Engineer: What is the target, and where is its site?

Analyst: It is a bacterial protein containing a cyclophilin TM1367-like domain, and the sequence may cover only that domain. The site is made mostly of loops and strands, with a mix of aromatic, charged and small side chains.

Engineer: The target sequence is: MIEPGKLVRVKIGDLTLNAELYRSDAAEDFWESLPQSGTVNRWGQEVYAAIPLQLEPTAEDREVVFVGELAYWPPGSALCVFWGPTPASRSPEEIRAASKVIPLGRLRIVPTPDLDSSQAGDTITVERAE

The starting antibody Fv is: VH: QVQLKESGPGLVAPSQSLSITCTVSGFSLTDYIVNWVRQPPGKGLEWLGMILTDGIATYNSALKSRLSISKDNSKSQVFLKMNSLHTDDTARYYCARLSYKGLDYWGQGTTLTVSS VL: DIQMTQSPASLSASVGETVTITCRASGNINNDLAWYQQKQGKSPQLLVYYANNLADGVPSRFSGSGSGTQYSLKINSLQPEDFGSYYCQHQTITSWTFGGGTKLEIK

The two are predicted to dock like this:
């Protein structure tokens, strides 16, 4: 029996999204650290924000990520949300972080136009959903 | 402390090859992309290419046939090679670190003169 | 490839003046644009990233703006240390091109 993933609510400015966390130790540590808040920065079709959390590298860390993926970027202690190409991407179909990120989960719905409207300086928050 | 430092041959004859080394400290090449940029005397900046953290490089399309970028993560070194040099390749060559904030740290640059 | 047209190529201004430098991209670059300052004989330094965010340590008299294909760098109340060259750069996925530069000289 597969247990449901842990559900979180992600707010970026006025945009509210639901995401499901992976069943990894890193995702569990992230869950235990919630709520988290930070100031948004943009990098192509990605937002990231420094958060007060230190996660250990894992064997599952990767540069190429999935559409709607939440991840942690260790060099900046940053929560990242990806929904499309970044400056590091090599093609329009590739979603690539600046360096290896620790996968945390995925958005349930990826509203690209709304995400594209997010601005540096917005607040991102992540909290546990029921 | 983040630092980048370029070293190269200084003077090279036309038709020869260039090899420049960027030695970095204060960060890991597995965490940050490194770019190469050049500046001919009295002219503007020209992007040459970059090497991604996994070792894949991308290049300025106009120069791609002559360029090769590689790195050695354990030595903290990035290498720029350019073949078939012309006098037009005379420039100051920089390496720079790419973060989410852009090219945030630059080396001092090294001058290459292509002359007989 | 996306081309960057930066203007003016040179600009003379006095301390205390306000100046604006512009970059036009040949296609939409979605705010993936940075501004750099290069003082005579020195390496470039990042001023602005993602069109309108100041890099660490950059004075608030600098500001970036724009969207789509049109972008500007504004310097309010010029100081002696602001004279030098300025470059925009777009950072879209297949092409990383600098503008031609703007040399800002003291009048």
């Amino acid at each position: 029996m597969i247990e449901p993933g842990k559900l979180v609510r992600v707010k970026i400015g006025d945009l509210t999204l639901n995401a499901e966390l992976y069943r990894s130790d890193a995702a569990e540590d992230f869950w235990e650290s919630l709520p988290q808040s930070g100031t948004v920065n943009r990098w192509g079709q990605e937002v990231y924000a420094a958060i007060p959390l230190q996660l250990e590298p894992t064997a599952e860390d990767r540069e190429v990520v999935f559409v709607g993926e939440l991840a942690y970027w260790p060099p900046g202690s940053a929560l990242c949300v990806f929904w499309g190409p970044t400056p590091a991407s090599r093609s329009p179909e590739e979603i690539r972080a600046a360096s290896k990120v620790i996968p945390l989960g995925r958005l349930r719905i990826v509203p690209t136009p709304d995400l594209d409207s997010s601005q540096a300086g917005d607040t991102i928050t992540v909290e546990r959903a029921e | 402390q983040v630092q980048l430092k370029e070293s190269g041959p200084g003077l090279v004859a036309p038709s020869q090859s260039l090899s420049i080394t960027c030695t970095v400290s204060g960060f890991s090449l597995t965490d940050y992309i490194v770019n190469w940029v050049r500046q001919p005397p009295g002219k503007g900046l020209e992007w040459l290419g970059m090497i991604l953290t996994d070792g894949i490089a991308t290049y300025n399309s106009a120069l791609k046939s002559r360029l090769s970028i590689s790195k050695d993560n354990s030595k903290s070194q990035v290498f720029l090679k350019m073949n078939s040099l012309h006098t037009d390749d005379t420039a100051r060559y920089y390496c720079a670190r790419l973060s989410y904030k852009g090219l945030d740290y630059w080396g001092q640059g090294t001058t290459l003169t292509v002359s007989s | 490839d996306i081309q960057m047209t930066q203007s003016p190529a040179s600009l003379s201004a006095s301390v205390g003046e306000t100046v604006t430098i512009t970059c036009r991209a040949s296609g939409n670059i979605n705010n993936d644009l940075a501004w750099y300052q290069q003082k005579q004989g020195k390496s470039p330094q990042l001023l602005v990233y993602y069109a309108n965010n100041l890099a660490d340590g950059v004075p608030s008299r600098f500001s970036g703006s724009g969207s789509g294909t049109q972008y500007s760098l504004k310097i309010n109340s010029l100081q002696p240390e602001d004279f030098g060259s300025y470059y925009c750069q777009h950072q879209t996925i297949t092409s990383w091109t600098f503008g031609g530069g703007t040399k800002l000289e003291i009048k």

How should I read the results?

Analyst: Structures and binding effects alike are computed, drawn from a model's assessment of the interface, and nothing is measured. Numbering runs sequentially along each chain. H: and L: mark the antibody's heavy and light chains, and unprefixed residues belong to the target. Each round is compared with the incumbent, the best design so far.

Engineer: What does L:W96F do in CDR-L3?

Analyst: It is predicted to bind worse, so the starting design stays. Phenylalanine is smaller than tryptophan and lacks its ring NH, but neither version can be placed reliably on the target, so contacts cannot explain the difference.

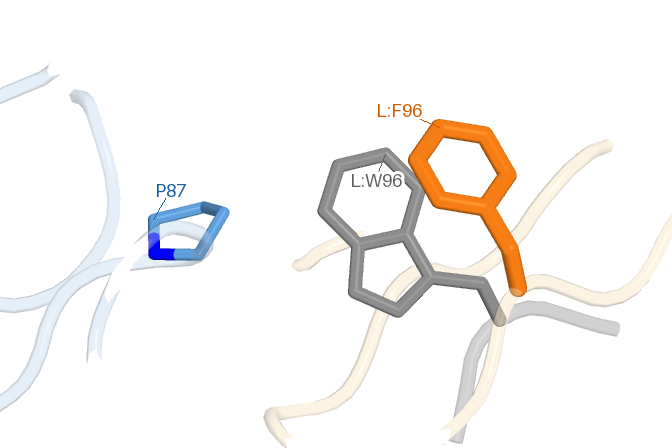
L:W96F is shown near target P87, with the old side chain gray, the new one orange and target residues blue. Each close-up shows one of several predicted models, with close polar atoms joined by dashes; the description keeps to bonds found in a majority of the models.

Engineer: How about H:I56L in CDR-H2?

Analyst: Predicted affinity rises sharply, and this becomes the incumbent. The previously uncertain complex now has a defined pose, with H:L56 resting against R90. Arginine has a hydrocarbon stem that a nonpolar side chain can cover. Since leucine and isoleucine are isomers, the gain probably comes from shape, with leucine branching farther from the backbone.

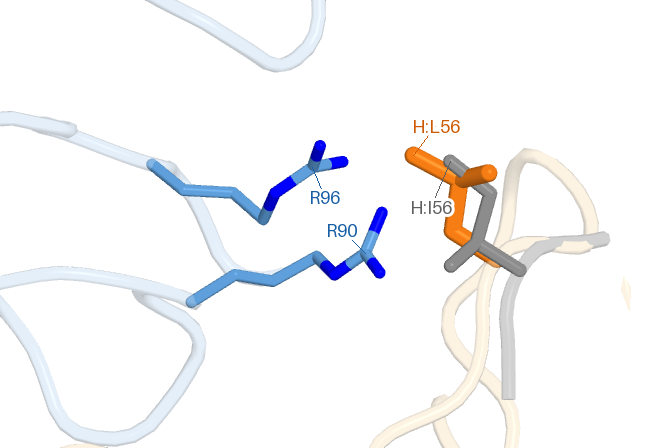
H:I56L is shown with target R90 and R96.

Engineer: And H:Y32K in CDR-H1?

Analyst: That is expected to reduce affinity greatly, so the tyrosine stays. H:Y32 only grazes P75, yet with lysine the pose becomes uncertain. So light a contact hardly explains the loss, though the ring may help support the antibody's own loops.

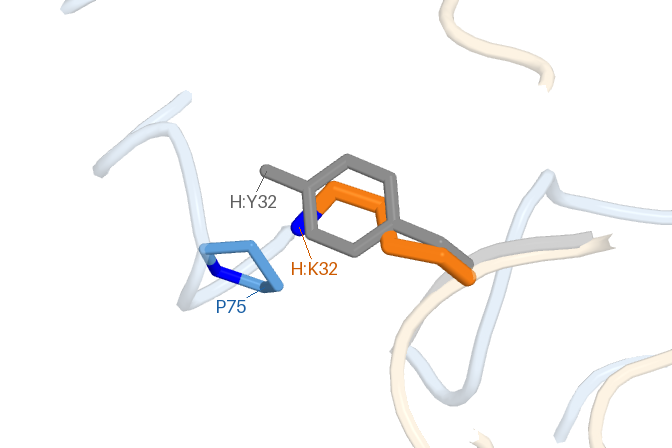
H:Y32K is overlaid on the incumbent's pose beside target P75.

Engineer: What happens with H:L56M+H:T58I?

Analyst: The pair is predicted to bind much worse and is dropped. In the incumbent, both CDR-H2 residues lie against R90, whereas the variant has no dependable placement. Methionine gives up leucine's branch and isoleucine removes threonine's hydroxyl, but their effects cannot be separated.

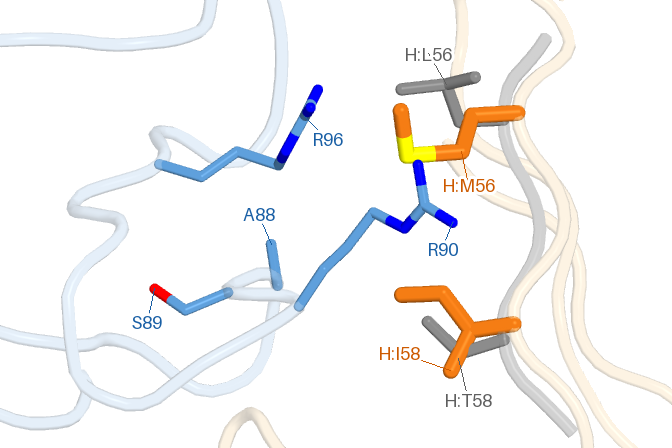
H:L56M+H:T58I is overlaid on the incumbent's pose with target A88, S89, R90 and R96.

Engineer: What about H:T58N alone?

Analyst: Predicted affinity rises, making this the new incumbent. Where threonine simply leans on R90, asparagine forms a hydrogen bond with it. The H:A57 backbone also gains a hydrogen bond to R90, and L:I93 meets S89, although H:Y100 loses its packing against E46. An amide oxygen is a good acceptor for arginine, so better polar pairing around R90 plausibly outweighs that loss.

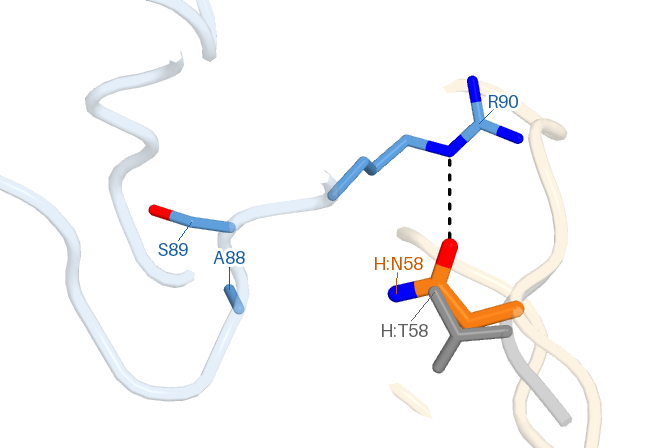
H:T58N is shown with target A88, S89 and R90.

Engineer: How does H:D54W+H:Y100M fare?

Analyst: Predicted affinity falls steeply, and the incumbent stands. H:D54 in CDR-H2 forms a salt bridge with R96 while touching the like-charged E63. H:Y100 in CDR-H3 nestles against W43, Y48 and W73 and hydrogen-bonds to E46. The variant gives up both the charge and the hydroxyl, and its pose is unresolved. Either mutation could be responsible.

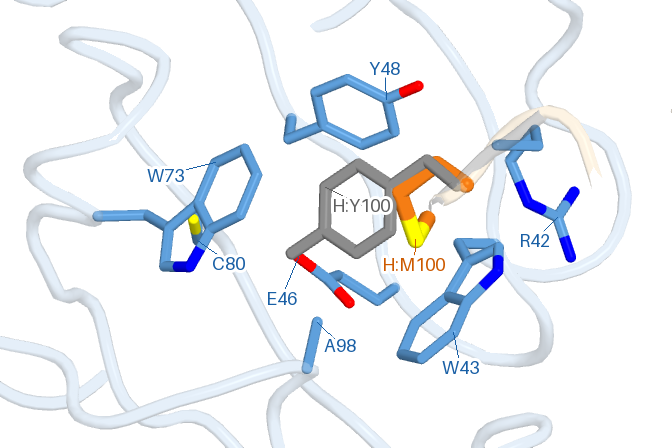
H:Y100M is overlaid on the incumbent's pose with target R42, W43, E46, Y48, W73, C80 and A98.

Engineer: What does H:L52Q do in CDR-H2?

Analyst: It is predicted to bind far worse, so leucine is kept. H:L52 sits against R90 and R96, and glutamine leaves the model unsure of the pose. Although an amide can pair with arginine, this spot seems to depend on leucine's particular nonpolar shape.

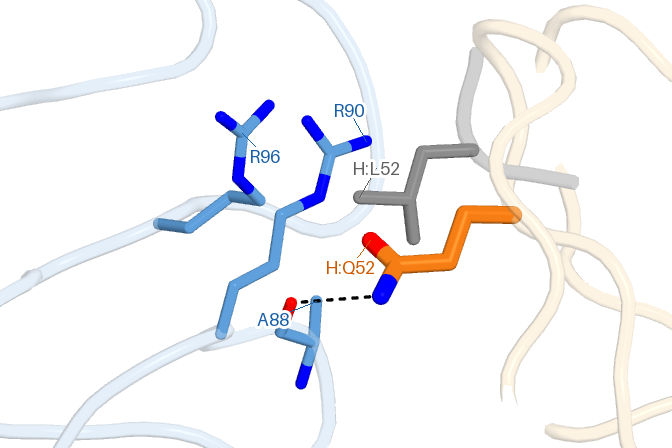
H:L52Q is shown with target A88, R90 and R96.

Engineer: And next door, H:T53N?

Analyst: A large drop in affinity is predicted, and the mutation is discarded. H:T53 hydrogen-bonds to E63 and touches the target's S99, while the asparagine variant has no settled pose. Asparagine can donate hydrogen bonds too, but its longer reach may not suit a spot that fits a compact hydroxyl.

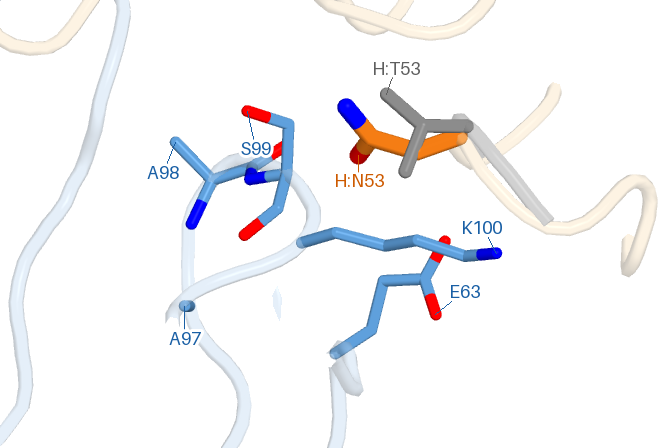
H:T53N is overlaid on the incumbent's pose with target E63, A97, A98, S99 and K100.

Engineer: What comes of H:D54G?

Analyst: This is expected to reduce affinity substantially, so aspartate stays. Glycine removes the like-charge contact with E63 and makes a backbone hydrogen bond to it. H:T53 also gains a hydrogen bond to the A98 backbone, and L:Y50 gains one to R42. But the salt bridge with R96 is gone, and it appears to matter more than those additions. Glycine may also loosen the loop.

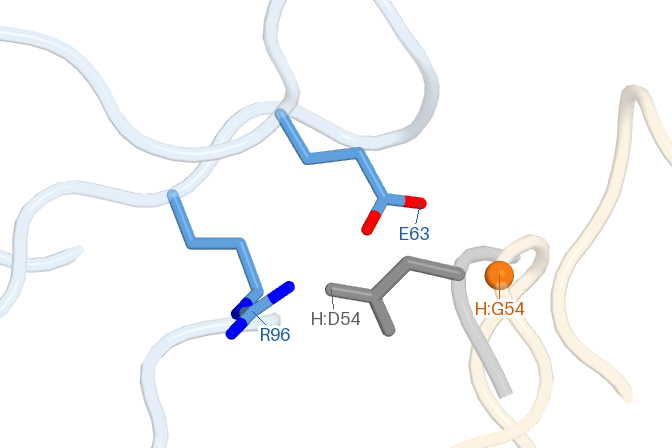
H:D54G is shown with target E63 and R96.

Engineer: And H:D54S at the same position?

Analyst: Predicted affinity again falls a long way, leaving the incumbent in place. Serine is small and polar but cannot form the salt bridge, and no trustworthy pose emerges. Together with glycine, it suggests that a negative charge facing R96 is worth having even beside E63.

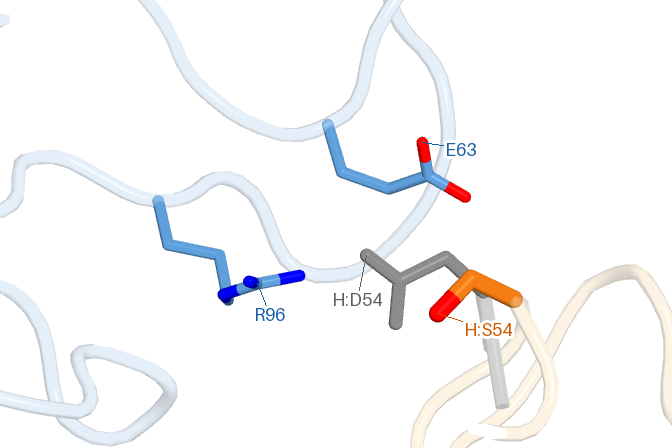
H:D54S is overlaid on the incumbent's pose with target E63 and R96.

Engineer: How does H:L56T compare?

Analyst: It is predicted to bind much worse and is set aside. Leucine's contact with R90 gives way to an uncertain pose. Threonine is shorter and, like the original isoleucine, branches close to the backbone, so it probably covers the arginine poorly.

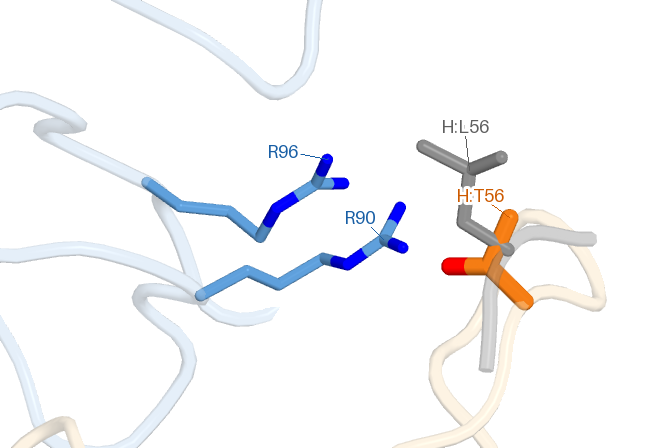
H:L56T is shown with target R90 and R96.

Engineer: What about H:S99N in CDR-H3?

Analyst: Predicted affinity is essentially unchanged, so the incumbent keeps its serine. Either side chain only brushes W43, which may explain the tolerance. New hydrogen bonds appear from the H:Y100 backbone to W43 and from L:Y50 to R42, but bring no clear benefit.

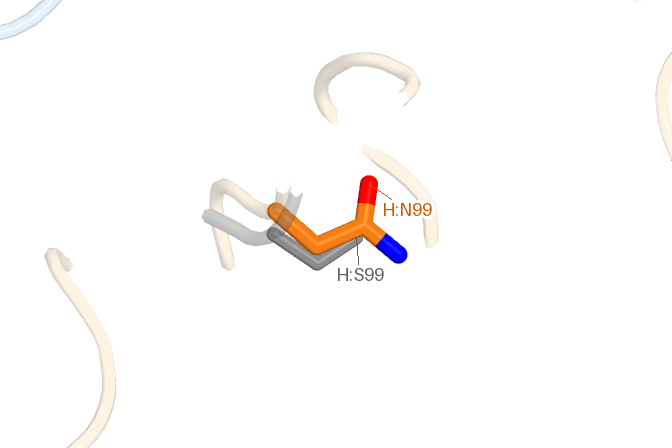
H:S99N is shown with no target residue close enough to be drawn.

Engineer: What does H:L52I give?

Analyst: It is expected to reduce affinity heavily, so H:L52 remains. Leucine fits against R90 and R96, but its isomer yields no convincing placement. With glutamine also losing here, the inference is that shape matters and being nonpolar is not enough.

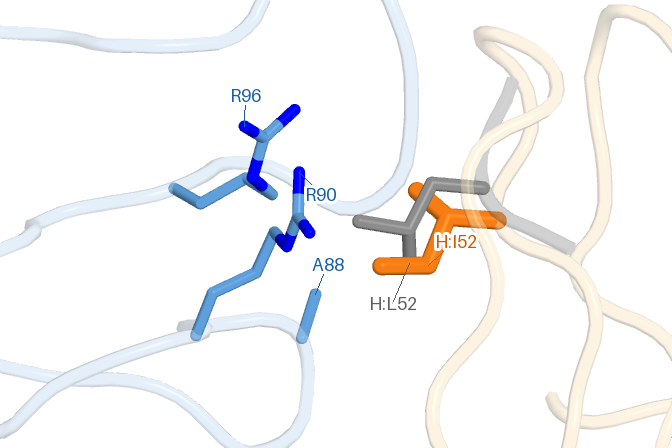
H:L52I is shown with target A88, R90 and R96.

Engineer: And H:T53H?

Analyst: The variant is predicted to bind far worse and is not kept. Threonine's contacts with E63 and S99 give way to an ill-defined complex. Histidine, like asparagine, is polar but larger, which again suggests limited room.

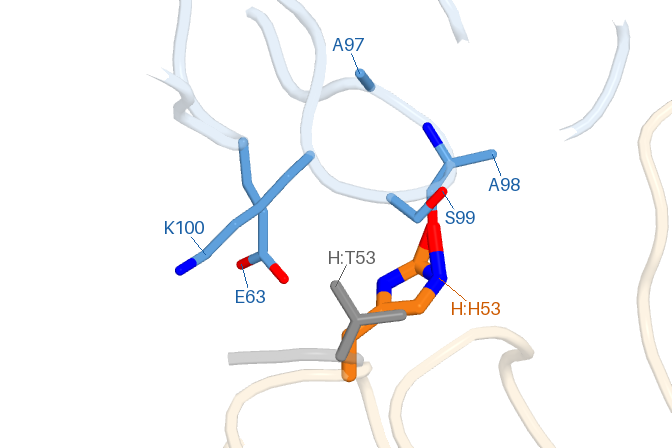
H:T53H is shown with target E63, A97, A98, S99 and K100.

Engineer: What is the result of H:Y100K+L:D32N?

Analyst: The pair is expected to enhance affinity, and both mutations enter the incumbent. H:K100 keeps tyrosine's contacts with W43, Y48 and W73, adds A98, and replaces the hydrogen bond to E46 with a salt bridge. Lysine plausibly suits this pocket because its chain can lie along aromatic rings while its charge meets the glutamate. In CDR-L1, L:N32 sheds aspartate's charge but retains the hydrogen bond to the G44 backbone. L:Y50 also gains a hydrogen bond to R42. Neither mutation is tried alone, so the credit belongs to the pair.

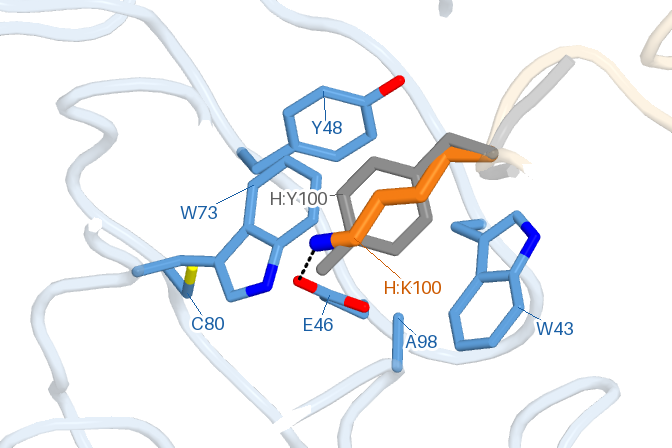
H:Y100K is shown with target W43, E46, Y48, W73, C80 and A98.

Engineer: How about H:L56F?

Analyst: Predicted affinity falls markedly, so leucine stays. Phenylalanine still lies against R90, and H:I33 gains contact with A88. However, the hydrogen bonds to R90 from H:N58 and the H:A57 backbone disappear, as does the packing of H:D54 against E63. The larger ring seems to disturb its neighbors' fit.

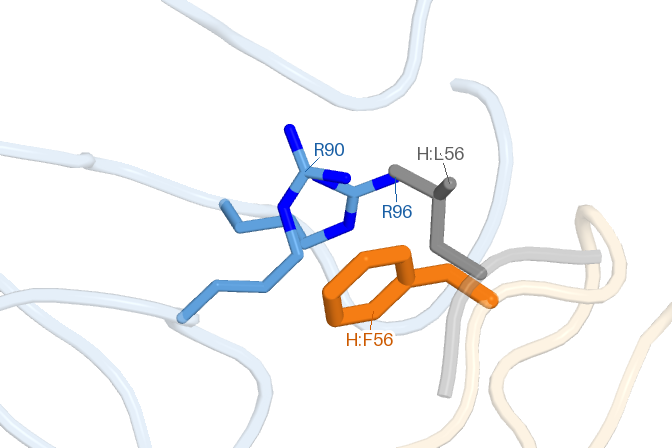
H:L56F is shown with target R90 and R96.

Engineer: Which design is best overall?

Analyst: The one carrying H:I56L+H:T58N+H:Y100K+L:D32N. It is predicted to bind far better than the start, with a confidently modelled interface.

Its sequence is: VH: QVQLKESGPGLVAPSQSLSITCTVSGFSLTDYIVNWVRQPPGKGLEWLGMILTDGLANYNSALKSRLSISKDNSKSQVFLKMNSLHTDDTARYYCARLSKKGLDYWGQGTTLTVSS VL: DIQMTQSPASLSASVGETVTITCRASGNINNNLAWYQQKQGKSPQLLVYYANNLADGVPSRFSGSGSGTQYSLKINSLQPEDFGSYYCQHQTITSWTFGGGTKLEIK

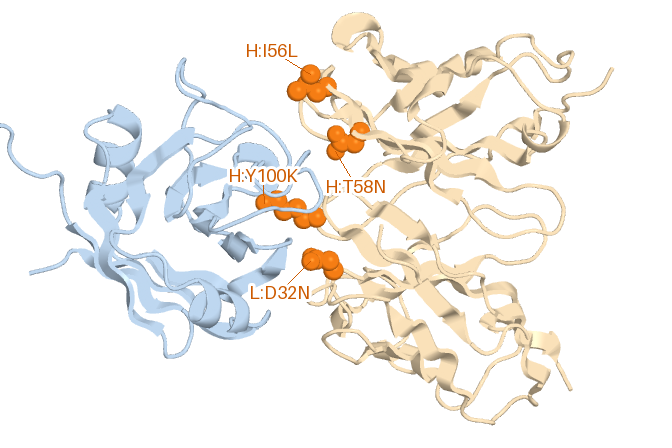
The whole final complex is shown with the target pale blue, the binder pale orange and the side chains that differ from the start as orange spheres.

Engineer: So what does this target want from a binder?

Analyst: The predictions favor a closely fitted CDR-H2 around R90 and R96. That means leucines at H:52 and H:56, an asparagine at H:58 to hydrogen-bond with R90, and an aspartate at H:54 to pair with R96. At H:53, they favor a compact threonine that reaches E63.

For the pocket of W43, Y48, W73 and E46, they favor a long, positively charged lysine at H:100, in combination with a neutral asparagine at L:32 facing G44. The light chain completes the modelled interface. L:Y50 hydrogen-bonds to R42, L:I93 lies along P85, S89, S91 and P92, and L:W96 both rests on P87 and hydrogen-bonds to its backbone.

The predictions argue against reshaping either leucine, even to isoleucine, and against enlarging H:T53 or removing the charge of H:D54. They also favor keeping H:Y32 and L:W96, while H:99 tolerates serine or asparagine. Avoid judging a mutation by its new contacts alone, because those can come at the expense of the interactions with R90 and R96.